Variants of an antibody Fv against a Sporosarcina cytosolic protein

The target, a cytosolic protein from Sporosarcina: MNEFYDVLQLLKKFGVIIYTGNKRQDSIVMESEVKELYDHQFIDKQTYLQALLVLRREINKNDVR

The starting Fv: VH: QVQLVQSGAEVKKPGSSVKVSCKASGYTFTNYEMNWVRQAPGQGLEYLGIIDPRAGDTNYNEKFKGRVTITADKSTSTAYMELSSLRSEDTAVYYCARDWDLMTLVDLAFDVWGQGTMVTVSS VL: DVVMTQSPLSLPVTLGQPASISCRSSQSLLNSDGNNQLYWFQQRPGQSPRRLIYQASKRSSGVPDRFSGSGSGTDFTLKISRVEAEDVGVYYCMQILMSPTTFGQGTKLEIK

In silico complex, binder last:
Amino acid sequence: MNEFYDVLQLLKKFGVIIYTGNKRQDSIVMESEVKELYDHQFIDKQTYLQALLVLRREINKNDVR
Amino acid sequence: QVQLVQSGAEVKKPGSSVKVSCKASGYTFTNYEMNWVRQAPGQGLEYLGIIDPRAGDTNYNEKFKGRVTITADKSTSTAYMELSSLRSEDTAVYYCARDWDLMTLVDLAFDVWGQGTMVTVSS
Amino acid sequence: DVVMTQSPLSLPVTLGQPASISCRSSQSLLNSDGNNQLYWFQQRPGQSPRRLIYQASKRSSGVPDRFSGSGSGTDFTLKISRVEAEDVGVYYCMQILMSPTTFGQGTKLEIK
Repeated sequence: MNEFYDVLQLLKKFGVIIYTGNKRQDSIVMESEVKELYDHQFIDKQTYLQALLVLRREINKNDVR
Repeated sequence: QVQLVQSGAEVKKPGSSVKVSCKASGYTFTNYEMNWVRQAPGQGLEYLGIIDPRAGDTNYNEKFKGRVTITADKSTSTAYMELSSLRSEDTAVYYCARDWDLMTLVDLAFDVWGQGTMVTVSS
Repeated sequence: DVVMTQSPLSLPVTLGQPASISCRSSQSLLNSDGNNQLYWFQQRPGQSPRRLIYQASKRSSGVPDRFSGSGSGTDFTLKISRVEAEDVGVYYCMQILMSPTTFGQGTKLEIK
């Protein structure tokens, strides 16, 4: 789990499709969806944390302050 | 020095609520989730839940869902745990403990614990 | 939920002798990176728990090398090579692989 596309593939595997045309906005929504998978025991903590890190990097692109 | 400092002991009546604080220092508060655990006198450790202080997202042990509320204040680096509808069996020491470093994925889970807060529920 | 089962629950030991505590999980604790998400804690009387071992076998900073963890999958062991008086307390295993985090029942170590 290393890049944004990997998180999209994970969510797609569980029938979750996210597309707003804005990668930063999509990443915010994807955080909630990945958390739901973890909370309901569909993914382990390592997968959850790796996805979370990838999404937060996307949210923070060009927004470093 | 990484430190978690909790609020002082409390004595409560059945049916009331308690709110325990956990102030973090020596690290970036929003980079780590925060766990809450309790321990009844002479008994084992029991998990309550976790918060991501950056997003405010929580996950609770189902046993306590509906009675436990975990919050965080980023401006004061403080996590809170509130337990409502208190019963005598809620008498315990309540602990906070930090979780993994979310920015580096270094496993620092439960490496630092608060000193514990005794909550006594008696009529 | 992942059930964590410790044995023994009470462990009287002679000073200077080895001690061994078993922990079994109801499912494998091996994560996608090949690391076991199994942790050991020590709680001395009147104190907060202290992390001894993370990821089944790695000692936390400041933990004496007489403490060691081993095992994989569902069966794990904490060993103390030579018990000292300061080792009195309760020892807990914990998993964080799957939500929610769960603990074993604890093993009370006493000097006999």

The site is mostly helical. The heavy chain covers target L49, L52 and L53 and reaches the charged K35, D39, K45 and R56. The light chain lies over the target loop from Q41 to D44 and the helix ends beside it. Numbering is sequential along each chain. All structures and binding effects here are computed predictions, not measurements. Each mutant is made from the reference, meaning the best design so far.

Heavy-chain L105G is predicted to bind worse than the start. This CDR-H3 leucine rests against target L49, Q50 and L53, and with glycine the model finds no reliable binding arrangement. Removing the side chain probably leaves that greasy stretch of helix uncovered.

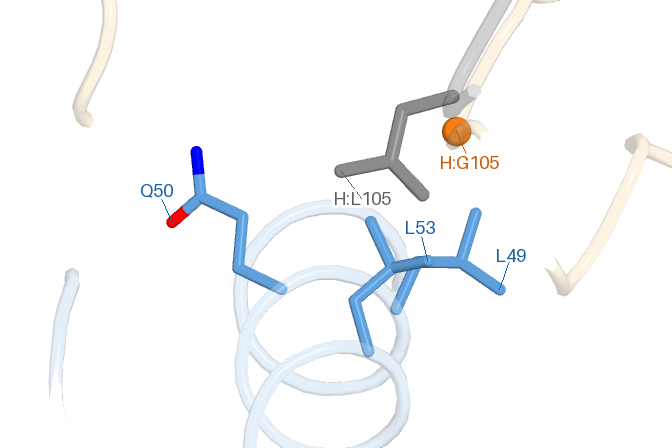
Heavy-chain L105G, with the old side chain in gray, the new residue in orange and target L49, Q50 and L53 in blue. The close-ups each come from a single predicted structure, whose polar contacts are dashed; the text counts only contacts that most of the models share.

With heavy-chain D52T, the modelled interaction gets weaker. The aspartate in CDR-H2 forms a salt bridge with target R56, which neutral threonine cannot replace. That is the likely cost, though the mutant's placement is uncertain.

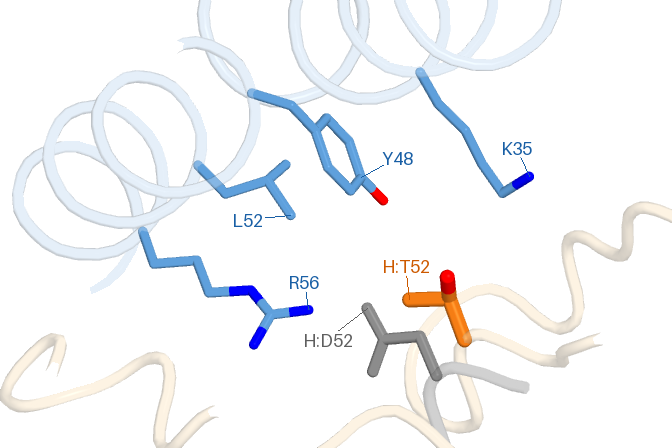
Heavy-chain D52T beside target K35, Y48, L52 and R56.

Heavy-chain R54I is predicted to stabilize the complex, and becomes the reference. The CDR-H2 arginine lies against target R56, putting positive charges close together. Isoleucine keeps the contact without the charge, so the gain plausibly comes from relieving repulsion.

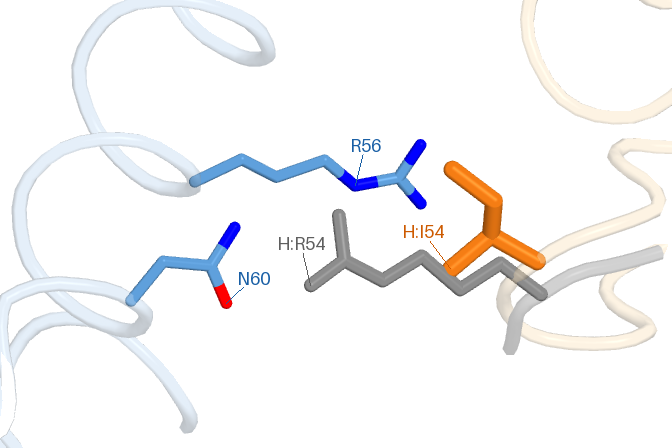
Heavy-chain R54I near target R56 and N60.

Together, light-chain S32T and M98Q are predicted to bind far worse. In the reference, S32 in CDR-L1 hydrogen-bonds to target D44 and T47, while M98 in CDR-L3 lies across target Q41, I43 and D44. Threonine's extra methyl could crowd the first spot, and glutamine may be too polar for the second. The mutant has no dependable model, and the effects cannot be separated.

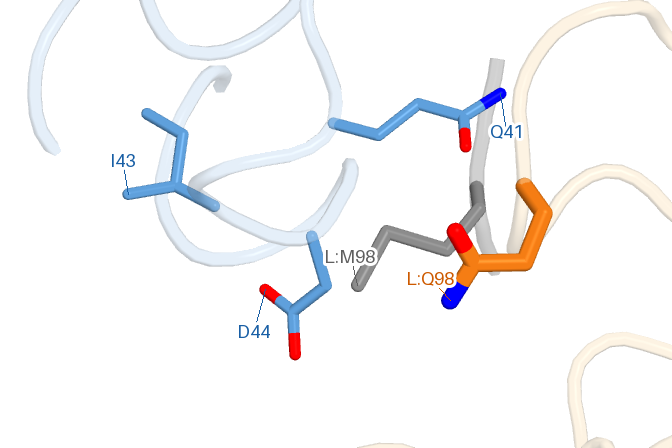
Light-chain M98Q at target Q41, I43 and D44.

Heavy-chain W100G makes the modelled interaction much weaker. The CDR-H3 tryptophan presses against target K45, Q46 and L49, and without it the Fv cannot be placed convincingly. Glycine presumably gives up that broad surface and may also loosen the loop.

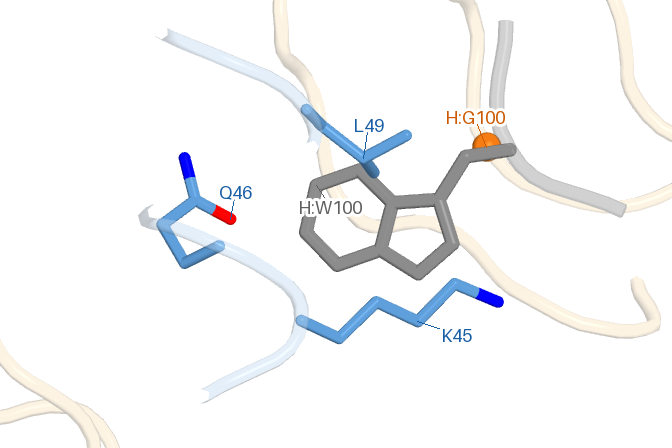
Heavy-chain W100G with target K45, Q46 and L49.

Predicted binding holds about level with heavy-chain L102A, so the reference stays. This CDR-H3 leucine only grazes target L49, L53 and R56, and alanine still brushes both leucines. A hydrogen bond from light-chain D33 to target Q50 also disappears, with no evident net cost.

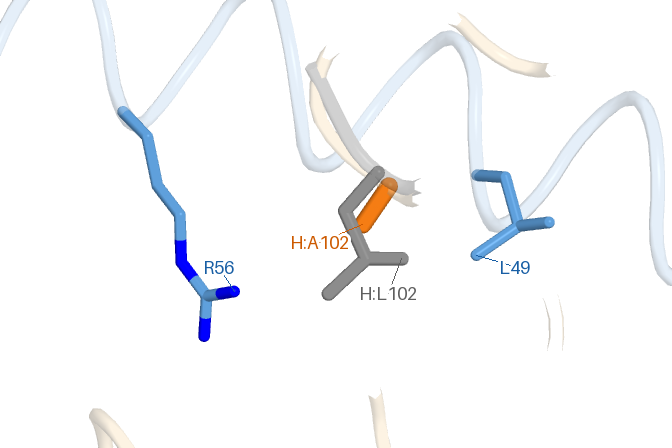
Heavy-chain L102A near target L49 and R56.

Combining heavy-chain W100R with light-chain M98Q is predicted to destabilize the complex badly. No trustworthy structure emerges, but arginine would replace the aromatic ring with a positive charge beside target K45, while glutamine alters the contact with the target loop around I43. Either or both could be responsible.

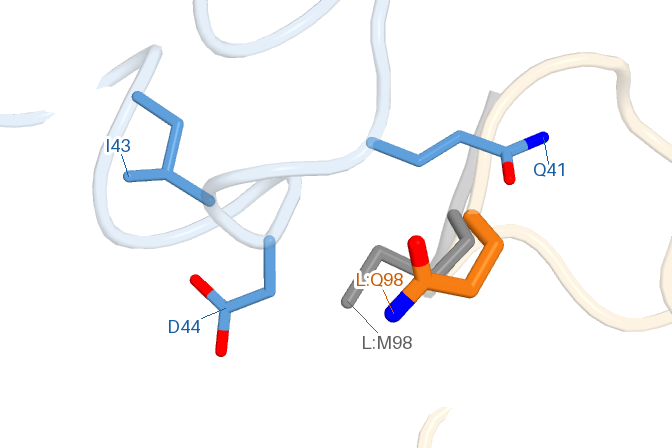
Light-chain M98Q by target Q41, I43 and D44, with the mutant laid onto the earlier design's pose.

Light-chain S32F is predicted to bind worse. Serine's hydrogen bonds to target D44 and T47 give way to a glancing contact with D44. A bulky ring with no hydroxyl seems a poor match for this polar spot.

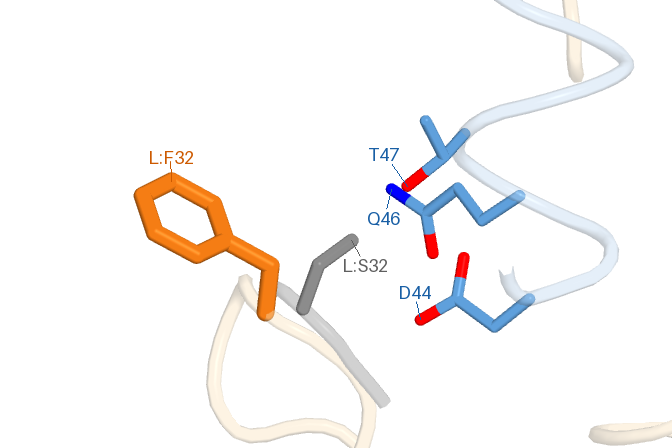
Light-chain S32F beside target D44, Q46 and T47.

For heavy-chain L105K, the modelled interaction gets much weaker. Leucine's fit against target L49, Q50 and L53 is replaced by an uncertain arrangement. Lysine would bring a charge onto a largely hydrophobic patch, which may cost more than simply vacating it.

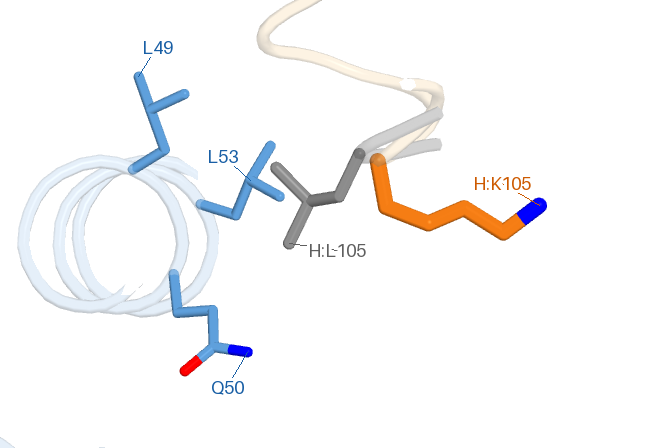
Heavy-chain L105K against target L49, Q50 and L53.

Heavy-chain E33R is predicted to bind far worse. The CDR-H1 glutamate makes only marginal contact with target K45, Y48 and L49, so lost packing hardly explains it. The mutant cannot be positioned reliably, but a longer, positive side chain could repel K45 or crowd the interface.

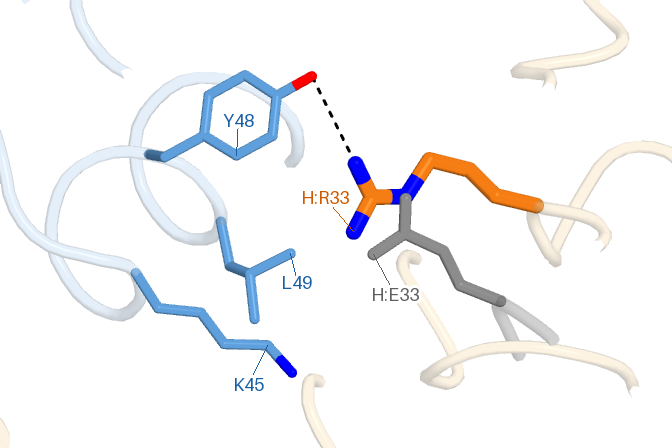
Heavy-chain E33R near target K45, Y48 and L49.

Light-chain P100T makes the modelled interaction much stronger and is carried forward. Both proline and threonine merely skim target Q41, but their CDR-L3 neighbours change partners. The light-chain M98 backbone gains a hydrogen bond to target Y38, and light-chain S99 bonds to the Y38 backbone while losing its bond to Q41. Light-chain L97 stops resting on target D44, and heavy-chain D52 comes near the like-charged target E31. Removing proline may let the loop settle well enough to outweigh those costs.

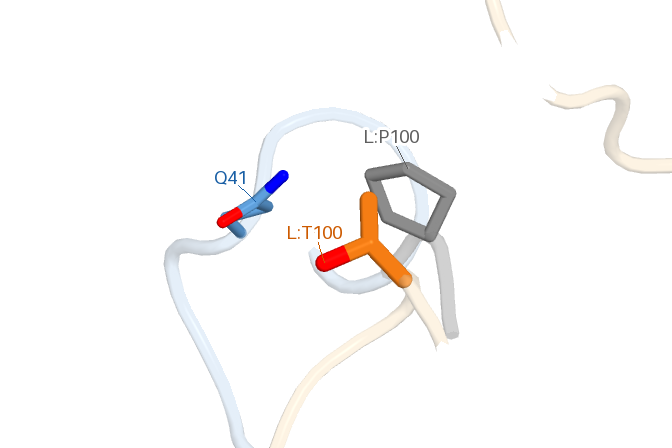
Light-chain P100T next to target Q41.

Against this new reference, heavy-chain L105Y is predicted to destabilize the complex. Tyrosine keeps contact with target L49 and Q50 and hydrogen-bonds to Q46 and Q50, but loses L53. Heavy-chain L102 also settles onto target L49, and light-chain N31 bonds to target Q46. The added contacts don't explain the result; perhaps leucine's fit against L53 is worth more.

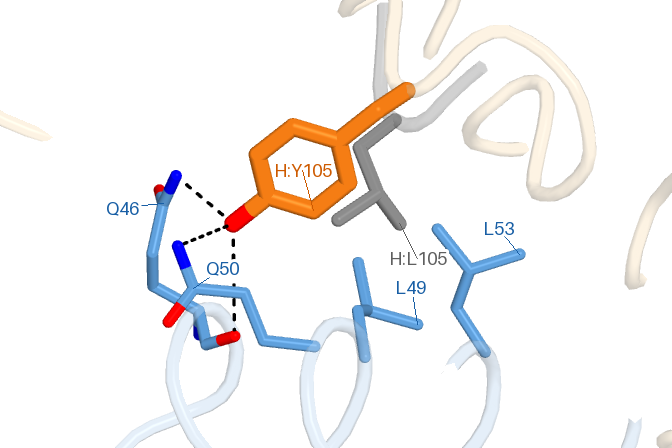
Heavy-chain L105Y among target Q46, L49, Q50 and L53.

Heavy-chain I54L leaves predicted binding essentially unchanged and is not kept. Leucine lies against target R56 as isoleucine does, and heavy-chain D57 ends up near the like-charged target E31 without an apparent penalty.

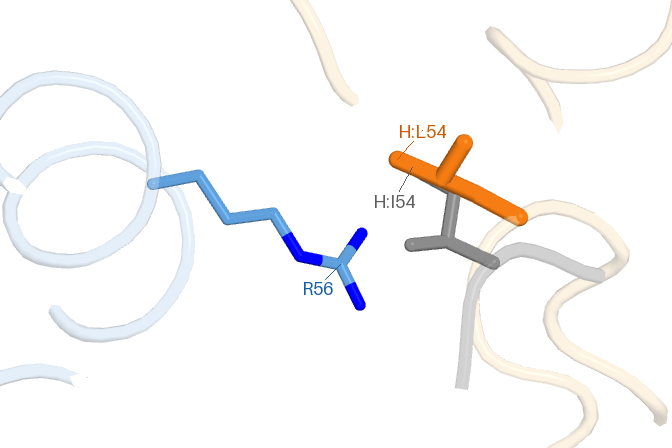
Heavy-chain I54L beside target R56.

With light-chain S99I, the modelled interaction is about the same, so serine stays. Isoleucine spreads over target Y38, D39 and Q41, but serine's bond to the Y38 backbone goes. So do the hydrogen bonds from heavy-chain N59 to target D39 and from light-chain M98 to target Y38. Extra packing appears to offset the lost bonds.

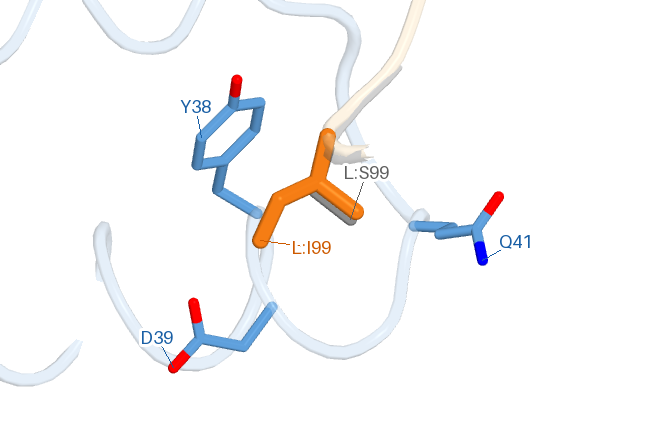
Light-chain S99I with target Y38, D39 and Q41.

Light-chain T100Q is predicted to bind about as well as the reference, which keeps threonine. Glutamine has the same faint contact with target Q41. This suggests that the earlier gain comes from losing proline more than from anything specific to threonine.

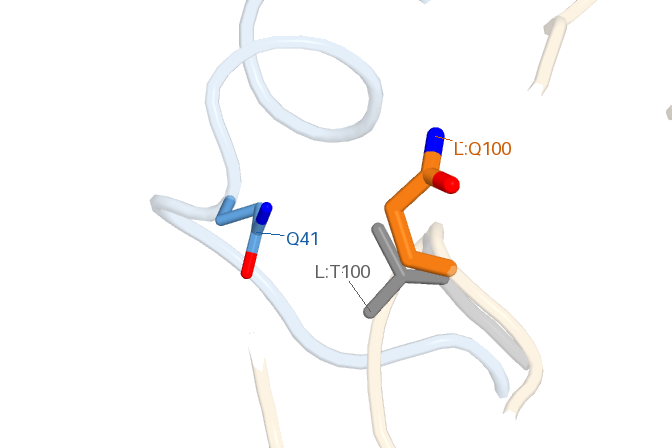
Light-chain T100Q next to target Q41.

Heavy-chain I54Y has little predicted effect, and isoleucine remains. Tyrosine still lies against target R56 and adds a hydrogen bond to target N60, while heavy-chain L102 moves onto target L49. Isoleucine, leucine and tyrosine all fare alike, consistent with removal of the positive charge being what counts.

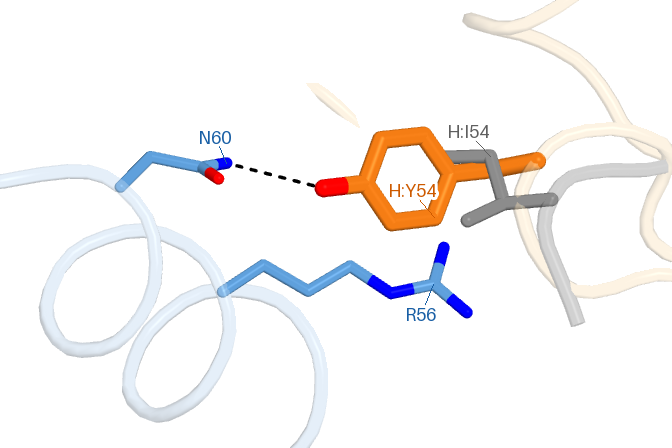
Heavy-chain I54Y near target R56 and N60.

The modelled interaction hardly changes with heavy-chain M103G, which is not carried forward. Either residue sits at the fringe of target L53 and R57, and heavy-chain L102 again gains contact with target L49. This CDR-H3 side chain seems to contribute little.

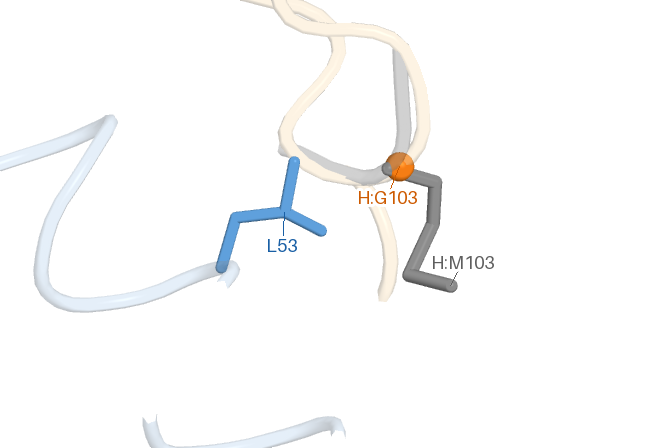
Heavy-chain M103G near target L53.

Light-chain D33K and I96D together are predicted to stabilize the complex, and the pair joins the reference. In CDR-L3, aspartate keeps isoleucine's contact with target K45 and adds a salt bridge to it. In CDR-L1, lysine stays against target Q46 but lacks the old hydrogen bond to Q50. Light-chain S99 also gains a bond to the backbone of target D39. The salt bridge is an appealing explanation, but neither edit is tested alone.

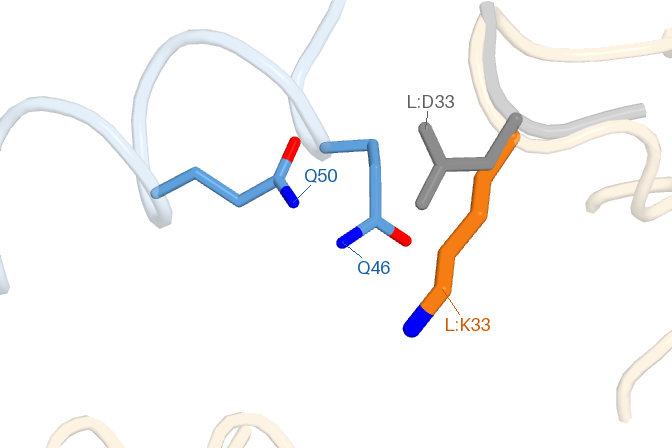
Light-chain D33K beside target Q46 and Q50.

The best design overall carries heavy-chain R54I and light-chain D33K, I96D and P100T, and is predicted to bind far better than the start: VH: QVQLVQSGAEVKKPGSSVKVSCKASGYTFTNYEMNWVRQAPGQGLEYLGIIDPIAGDTNYNEKFKGRVTITADKSTSTAYMELSSLRSEDTAVYYCARDWDLMTLVDLAFDVWGQGTMVTVSS VL: DVVMTQSPLSLPVTLGQPASISCRSSQSLLNSKGNNQLYWFQQRPGQSPRRLIYQASKRSSGVPDRFSGSGSGTDFTLKISRVEAEDVGVYYCMQDLMSTTTFGQGTKLEIK

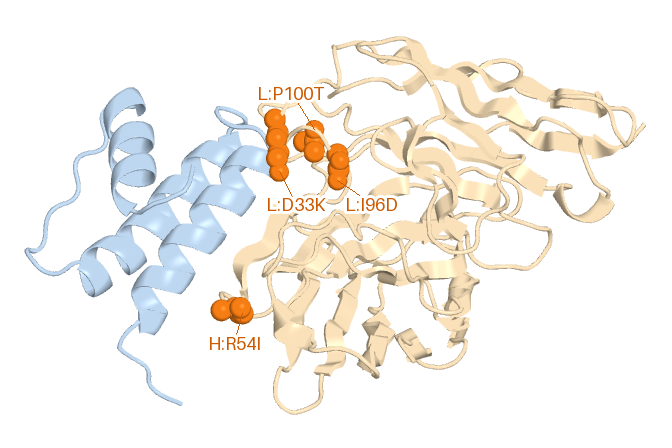
The final complex, with the target pale blue, the binder pale orange and the side chains that differ from the start as orange spheres.

For this target, the predictions favor a hydrophobic centre in CDR-H3: a large aromatic at heavy-chain 100 against target K45, Q46 and L49, and leucine at heavy-chain 105 against L49 and L53. Around it they favor acids facing the target's bases, with heavy-chain D52 at R56 and heavy-chain D99 and light-chain D96 at K45, plus an uncharged residue at heavy-chain 54. The light chain does best with a small hydrogen-bonding serine at 32 and a non-proline residue such as threonine or glutamine at 100. Light-chain M98 is worth keeping over the target loop, though that evidence comes only from paired edits.

Heavy-chain 102 and 103 and light-chain 99 tolerate the changes tried. What the models disfavor is positive charge near target K45 or R56, stripping or charging the hydrophobic centre, and trading a well-fitted side chain for a bulkier one, even when it brings more hydrogen bonds.